Shaping a minibinder for a lactococcin 972 family bacteriocin

The surface that the binder covered had three parts: an exposed strand edge, a loop of leucine, valine and proline leading into that strand, and a second loop bearing a proline and a methionine. It belonged to our target, a lactococcin 972 family bacteriocin from Olsenella profusa. Every structure and binding effect here was inferred by computation, and none was measured.

Here is the target: MTPVSAFAATPSTDQTTVQEHGTVVDLVVPGRHVQYPSEGGTWEYGFWNAMFRSYYTVGRCHGSTAIANGRTMRSIDTAAGRRSIAEIHGLNGPMTSAQYYYRVC

And here is the starting binder, 64 residues long: MVNLGGTIYDLGEKLQIRASAKFFLRKFKKTGSEKYRRAFELFHNLFKKLRVAFKEYERRKLNQ

Modelled complex:
Amino acid sequence: MTPVSAFAATPSTDQTTVQEHGTVVDLVVPGRHVQYPSEGGTWEYGFWNAMFRSYYTVGRCHGSTAIANGRTMRSIDTAAGRRSIAEIHGLNGPMTSAQYYYRVC
Amino acid sequence: MVNLGGTIYDLGEKLQIRASAKFFLRKFKKTGSEKYRRAFELFHNLFKKLRVAFKEYERRKLNQ
């Protein structure tokens, strides 16, 4: 078995194997990125209107995370159909980095 | 607002990108630092694309 996490039920039955999916941004450029993950739903992330944002809406338990300016904002686990919210208010410094993630539960 | 390559920009983002490009160019001229030159090129090239996209958006908005 190549991946250990590929025991038939391990990833789907072990909450400690919930994977964060997303992107690391070395230099933040203002803008709202919209993605449609293979897990379903709509994932929006980026910097606009004075916040680093990660929003996710999908028809199953989910969440999202934003990391910027030395802070981590991880949403609560969010009910199907509701938008998970991870926001960091901050100045858009010229050499700012950020990380944005979504997850399903 | 405009969609460019799957990212959505309003006028505020375009103006902020231009301002950041000007800042990075100034820093590069003062320091010679390659990181500022690369940041300038990234932001400046994006601004040029956004300028074109916003001009086309405005023309379509005025379409009779």

In the starting model, the binder's second strand laid Thr7, Ile8 and Tyr9 along the target's Gly31 to His33. Its first helix reached both target loops, around Pro30 and Pro94, while its second helix met the target's Leu27, Val29 and Met95. Each variant was made from the best design so far, which we will call the baseline, and compared with it.

1. We begin with glutamine in place of Ile8 on the binder; predicted affinity fell sharply relative to the baseline. Ile8 had formed a backbone hydrogen bond with the target's Arg32 and rested against that residue. With glutamine, no reliable complex emerged. Glutamine can make the same backbone bond, so the likely loss was isoleucine's nonpolar packing and its preference for strands.

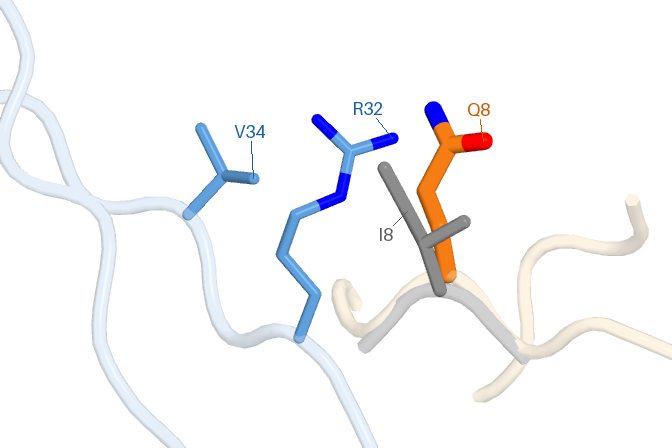
Glutamine in place of Ile8, overlaid on the earlier pose, with the old side chain gray, the new one orange, and the target's Arg32 and Val34 blue. Throughout, dashed lines are the polar contacts of just the one model drawn; some don't hold up in repeat predictions, and the text doesn't count them.

2. The variant with leucine in place of Lys35 was one to drop, predicted to bind far worse. Lys35, on the second helix, had only grazed the target's Met95, yet the edited binder could not be placed with confidence. So faint a contact does not explain so large a loss.

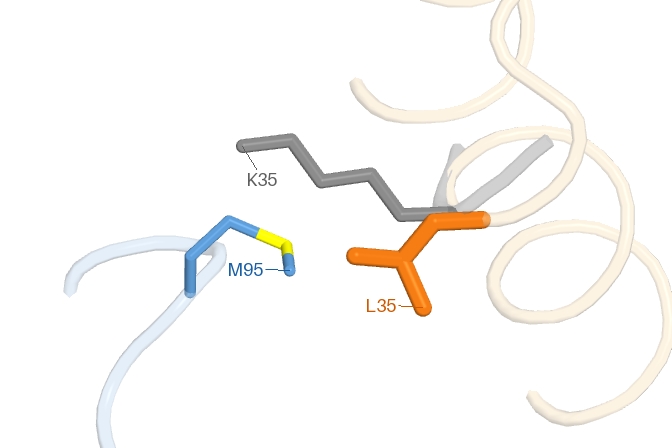
Leucine in place of Lys35, overlaid on the earlier pose beside the target's Met95.

3. Phenylalanine in place of Glu13, with valine in place of Phe24, was likely a major setback. These first-helix residues had held different target loops, Glu13 at Pro30 and Phe24 at Pro94 and Met95, and the variant had no dependable pose. A rigid ring may have crowded one loop, or the short valine may have fallen short of the other.

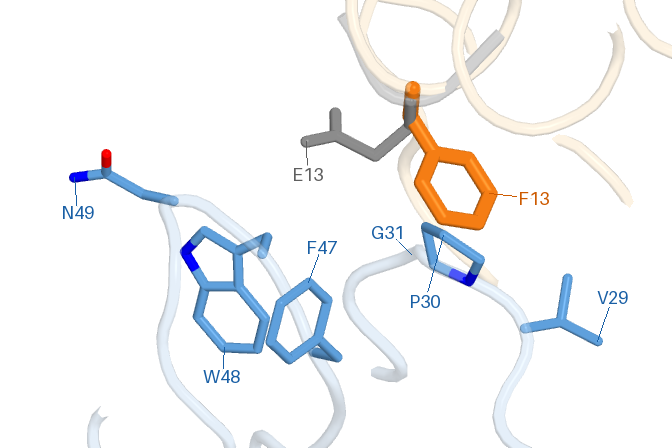
Phenylalanine in place of Glu13, overlaid on the earlier pose near the target's Pro30, Phe47 and Trp48.

4. Next came glutamate in place of Ile8; computed affinity dropped far below the baseline. The strand pairing with the target's Arg32 gave way to an uncertain placement. An acid beside an arginine sounds attractive, but both polar replacements fared badly, suggesting that nonpolar packing mattered more here than complementary charge.

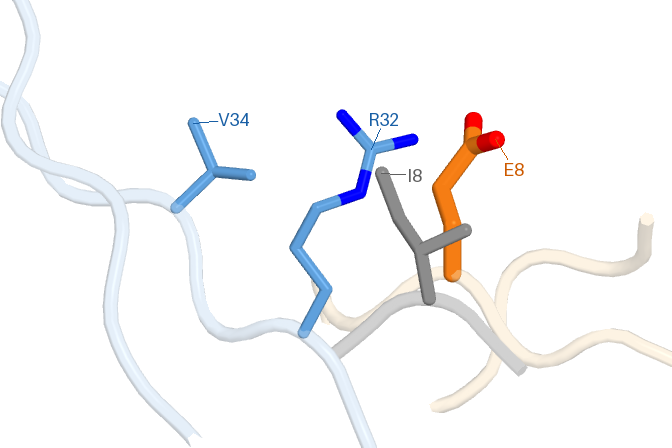
Glutamate in place of Ile8, overlaid on the earlier pose beside the target's Arg32 and Val34.

5. The variant with threonine in place of Gly6 and aspartate in place of Tyr36 was discarded, with much weaker binding expected. Gly6, in a loop, had brushed the target's Arg32 to Val34, while Tyr36, on the second helix, had leaned on its Met95. No convincing arrangement remained. Either bulk in the loop or a charge beside methionine could have been responsible.

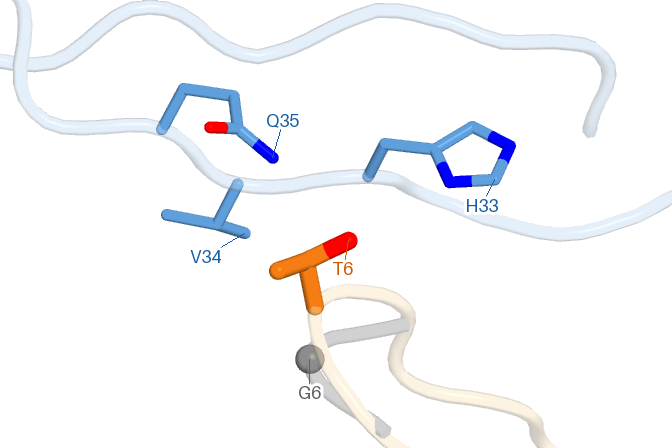
Threonine in place of Gly6, overlaid on the earlier pose near the target's His33, Val34 and Gln35.

6. Glutamate in place of Ile17, with tyrosine in place of Leu46, was probably a large step backward. Ile17, on the first helix, had sat against the target's Val29 and Pro30, and Leu46, on the second, had just reached Val29. The variant's pose was unresolved. Burying a charge on that greasy loop would be costly, though the larger tyrosine may have contributed.

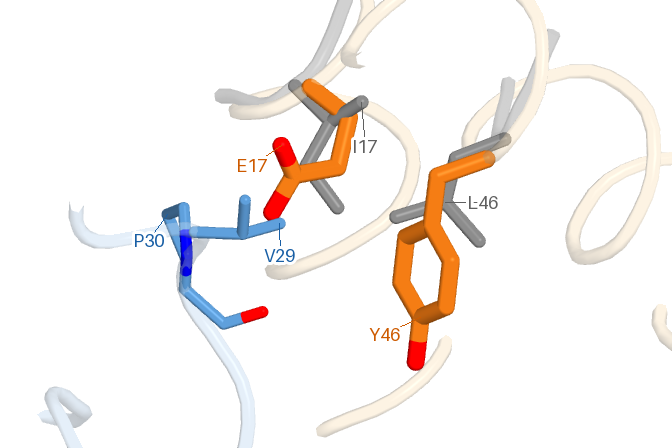
Glutamate in place of Ile17 and tyrosine in place of Leu46, overlaid on the earlier pose by the target's Val29 and Pro30.

7. Another variant put phenylalanine in place of Glu13 and leucine in place of Phe24; modelled affinity decreased steeply. The old contacts with the target's Pro30, Pro94 and Met95 could no longer be assigned with confidence. Leucine, though longer than valine, did not rescue the pair. That cast suspicion on Phe13, but both variants also removed the ring at position 24.

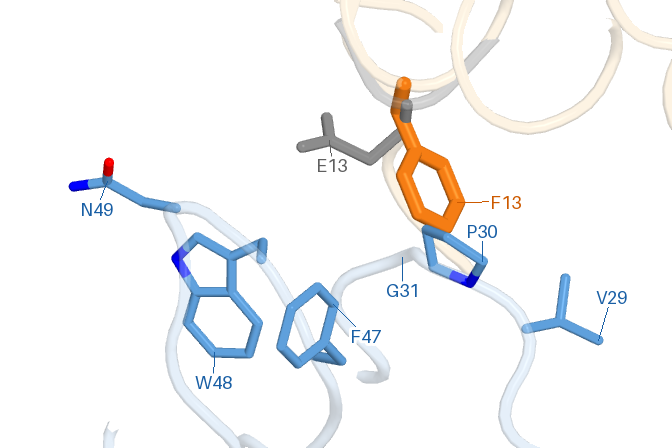
Phenylalanine in place of Glu13, overlaid on the earlier pose among the target's Val29 to Gly31 and Phe47 to Asn49.

8. The variant with glutamate in place of Lys27 was a keeper, predicted to bind better, and it became the baseline. Neither residue at this first-helix position held a lasting contact with the target, so the interface offered no direct explanation. Reversing the charge may have eased repulsion in a binder rich in lysine and arginine.

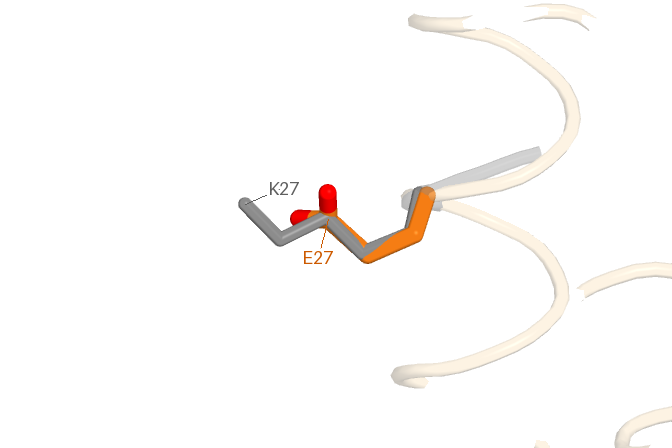
Glutamate in place of Lys27, with no target residue near enough to draw.

9. Tyrosine in place of Phe24 was likely a serious setback on this baseline. Both rings lay against the target's Pro94 and Met95, so the contacts did not account for the difference. One possibility is that the added hydroxyl gave up its water without finding a partner in this setting.

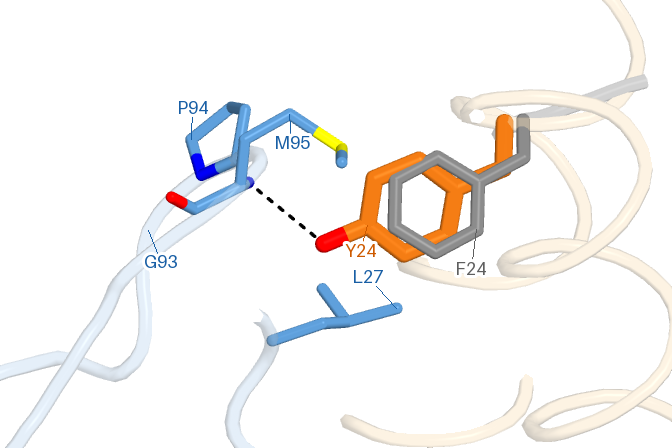
Tyrosine in place of Phe24, with the target's Leu27, Gly93, Pro94 and Met95.

10. With valine in place of Gln16, predicted affinity was greatly reduced. In this baseline, Gln16 had only skimmed the target's Pro30 and Phe47, yet the variant found no trustworthy pose. Valine branches close to the backbone and suits helices poorly, so it may have unsettled the first helix beside Ile17.

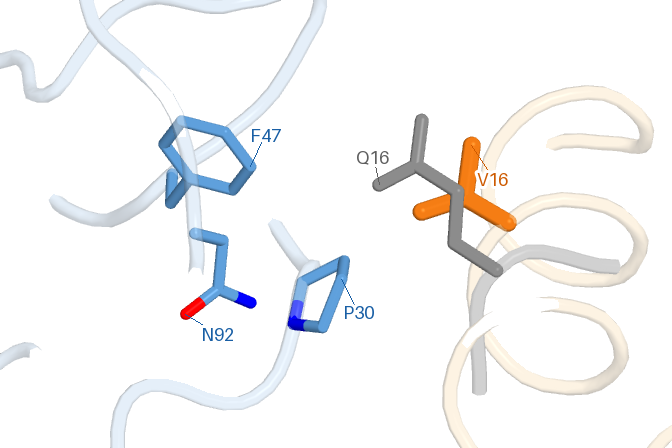
Valine in place of Gln16, with the target's Pro30, Phe47 and Asn92.

11. The variant with tyrosine in place of Gly6 and methionine in place of Ala39 was set aside, computed to bind far worse. Gly6 by now shared a backbone hydrogen bond with the target's Val34, and Ala39, on the second helix, lightly touched its Leu27 and Met95. The new complex was too uncertain to interpret. Both edits enlarged tiny residues, and either might have spoiled the fit.

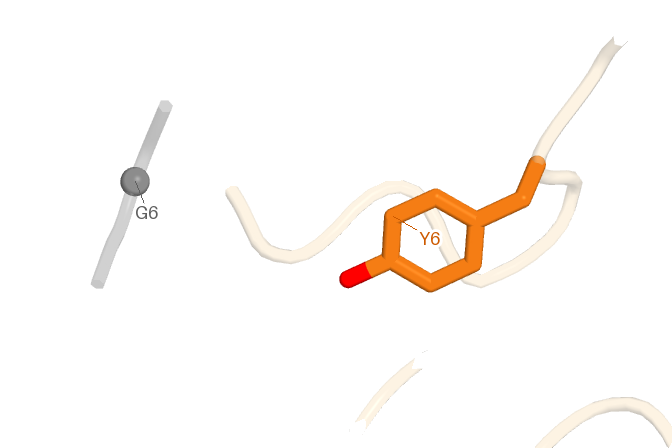
Tyrosine in place of Gly6, overlaid on the earlier pose, with no target residue close enough to show.

12. Glutamine in place of Met1, with aspartate in place of Gly12, was likely an improvement, and both joined Glu27 in the baseline. Met1 had grazed the target's Arg32, whereas Gln1 had no steady partner there, nor did either residue at position 12. Perhaps replacing a flexible glycine steadied the first helix, or a polar terminus suited the solvent. Neither edit was tested alone.

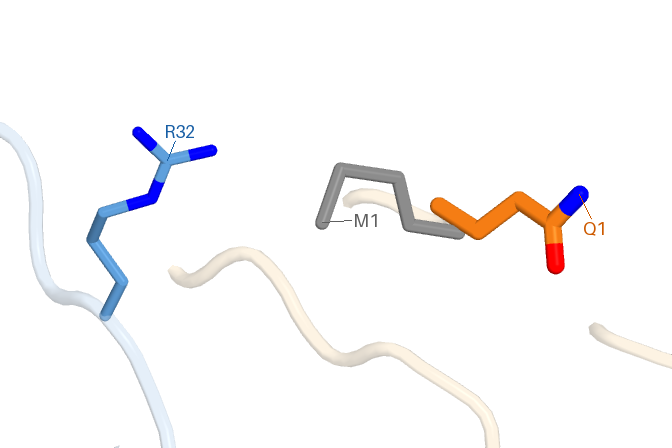
Glutamine in place of Met1, with the target's Arg32.

13. Then came methionine in place of Glu13 and leucine in place of Ser20; predicted affinity roughly matched the baseline, which stayed unchanged. Met13 kept the contact with the target's Pro30 and added Gly31 and Trp48. Further along the first helix, Leu20 brushed the target's Pro30 and Asn92, where serine had made no regular contact. Touching more of the target brought no evident benefit.

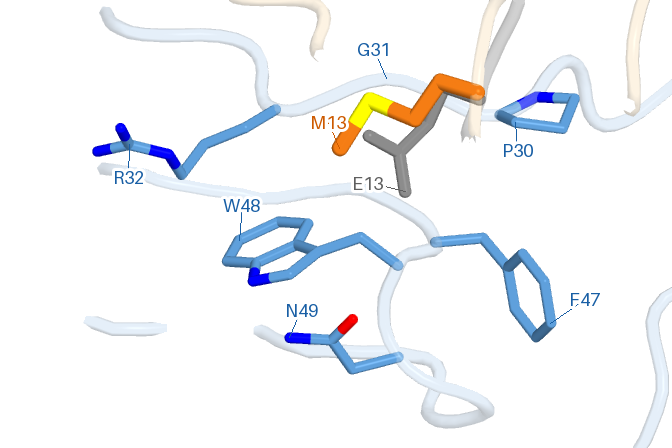
Methionine in place of Glu13, with target residues including Pro30, Gly31 and Trp48.

14. The variant with tyrosine in place of Phe24 and leucine in place of Glu41 was one to keep, expected to bind better, and both edits were carried forward. Tyr24 preserved the packing against the target's Pro94 and Met95 and now hydrogen-bonded to the Met95 backbone. Position 41, on the second helix, had no steady target contact before or after, but neighbouring Leu42 gained one with the target's Val29. Recall that tyrosine alone had fared badly. Leu41, or the intervening edits at positions 1 and 12, may have helped its hydroxyl find a partner.

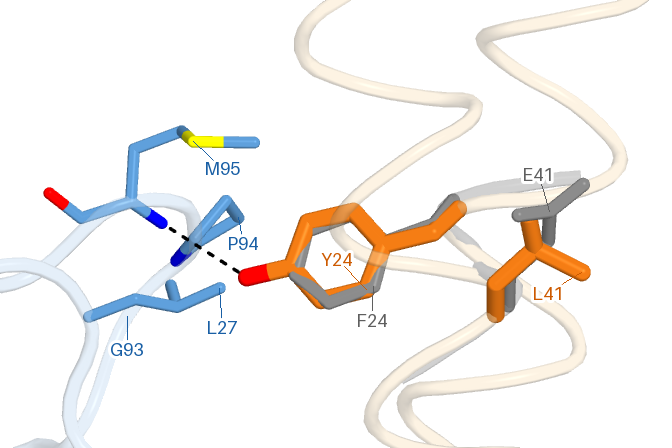
Tyrosine in place of Phe24 and leucine in place of Glu41, with the target's Leu27, Gly93, Pro94 and Met95.

15. Valine in place of Phe43 was predicted to be a severe setback. From the second helix, the ring had spanned the target's Leu27 and Val29, and without it the binder had no credible placement. Valine is also nonpolar, so it was probably short of reach, and perhaps less comfortable in a helix.

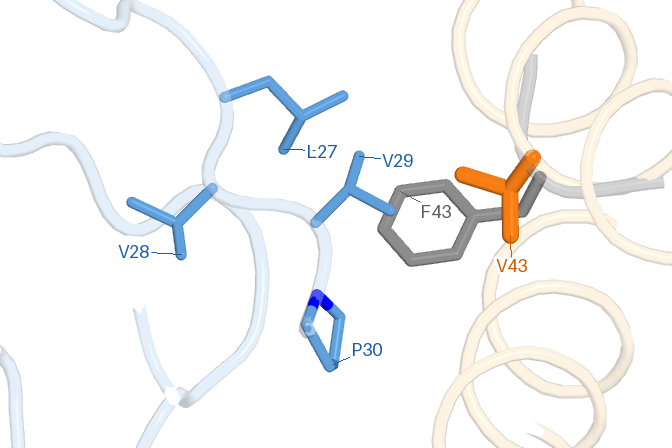
Valine in place of Phe43, overlaid on the earlier pose against the target's Leu27 to Pro30.

16. With alanine in place of Gly6, computed affinity decreased greatly. Glycine had bonded through its backbone to the target's Val34, and one added methyl group left the whole pose in doubt. The loop may require a backbone shape or a close approach that only glycine allows, which would also fit the threonine and tyrosine variants.

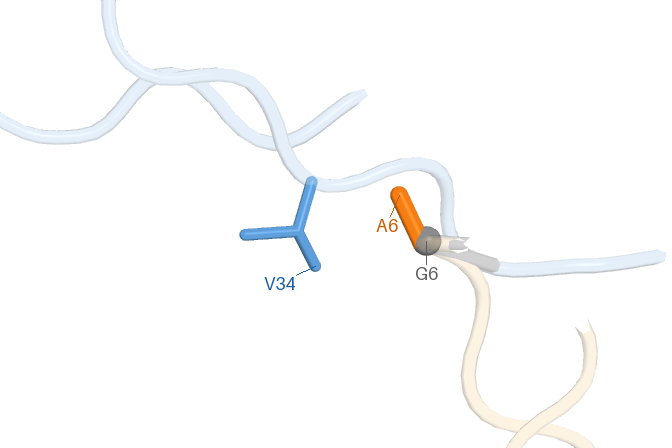
Alanine in place of Gly6, overlaid on the earlier pose beside the target's Val34.

17. The variant with valine in place of Phe23 and methionine in place of Tyr36 was dropped, predicted to bind worse. Val23 still met the target's Pro94, and Met36 its Met95. However, the binder's Tyr24 lost both its packing and its hydrogen bond with Met95, and Leu42 left the target's Val29. New contacts from Ala39 to the target's Leu27 and from Phe43 to its Pro30 apparently did not compensate. One or both rings may have kept their neighbours in position.

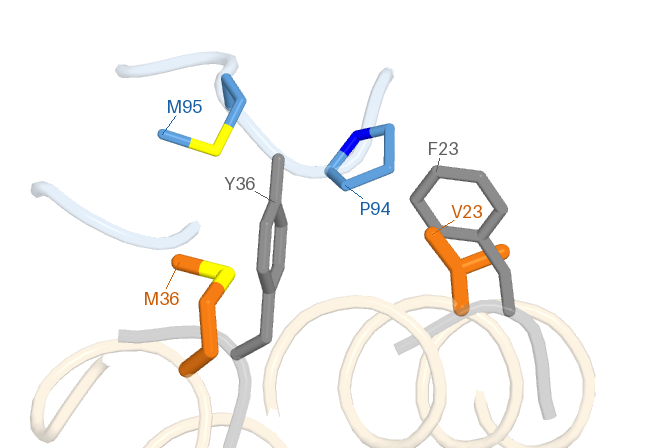
Methionine in place of Tyr36 and valine in place of Phe23, with the target's Pro94 and Met95.

18. Aspartate in place of Glu13, with phenylalanine in place of Leu42, was likely a heavy loss. Asp13 stayed against the target's Pro30, but Phe42 held only Val29, where leucine had also held Leu27. Elsewhere, Gly6 lost its bond to the target's Val34, Thr7 its packing with Arg32, and Lys35 its packing with Met95. The shorter acid or the bulkier ring may have shifted the whole binder.

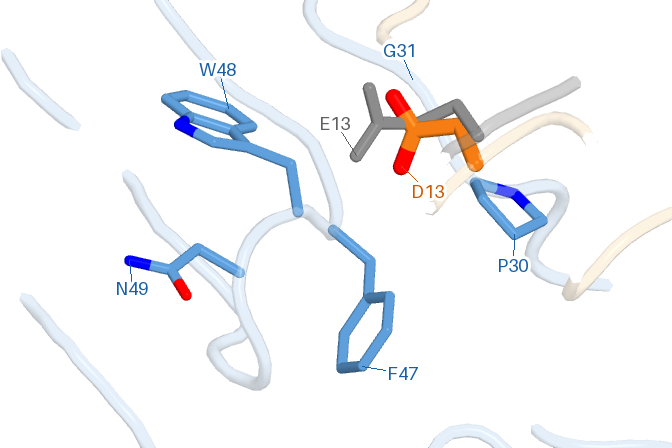
Aspartate in place of Glu13, with target residues including Pro30, Phe47 and Trp48.

19. With glutamate in place of Ala39, modelled affinity fell far below the baseline. Alanine had only just reached the target's Leu27 and Met95. Glutamate pressed against Leu27, while the binder's Lys35 and Leu42 lost their respective holds on Met95 and Val29. A longer, charged side chain probably fitted poorly between these nonpolar surfaces.

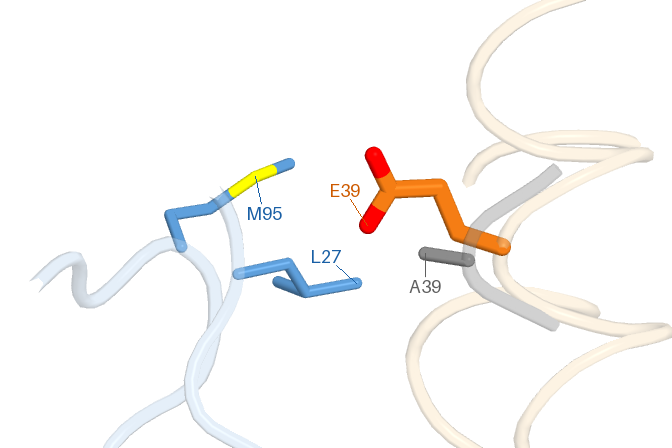
Glutamate in place of Ala39, with the target's Leu27 and Met95.

The best design overall was therefore variant 14, predicted to bind far better than the start. It carried Gln1, Asp12, Tyr24, Glu27 and Leu41.

Here is its sequence: QVNLGGTIYDLDEKLQIRASAKFYLREFKKTGSEKYRRAFLLFHNLFKKLRVAFKEYERRKLNQ

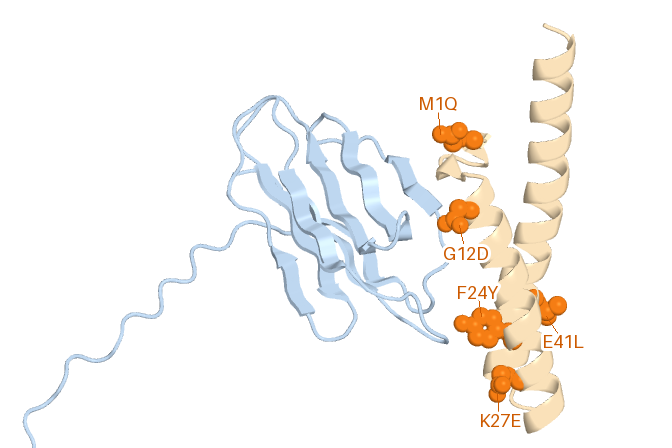
The whole final complex, with the target pale blue, the binder pale orange, and the side chains that differ from the start as orange spheres.

So what did this target want from a binder? Along its strand edge, the predictions favored backbone pairing, with glycine at binder position 6 facing Val34 and a nonpolar isoleucine at 8 facing Arg32, supported by the binder's Thr7 and Tyr9. Over the target's Leu27, Val29 and Pro30, they favored fitted hydrophobic side chains, most clearly the large ring of Phe43, alongside Ile17 and Leu42, with a small alanine at 39. At the target's Pro94 and Met95, they favored aromatic residues at binder positions 23, 24 and 36, with tyrosine at 24 faring well only where its modelled hydrogen bond formed.

The predictions went against any side chain tried at binder position 6, polar residues at 8, glutamate at 39, and a shorter residue at 43. They also favored keeping Gln16 and Lys35, light as their contacts sometimes looked, and no variant that replaced Glu13 came out ahead. Four of the five retained edits made no steady target contact, so the favored approach was to preserve the strand pairing and nonpolar fit while adjusting the binder around them.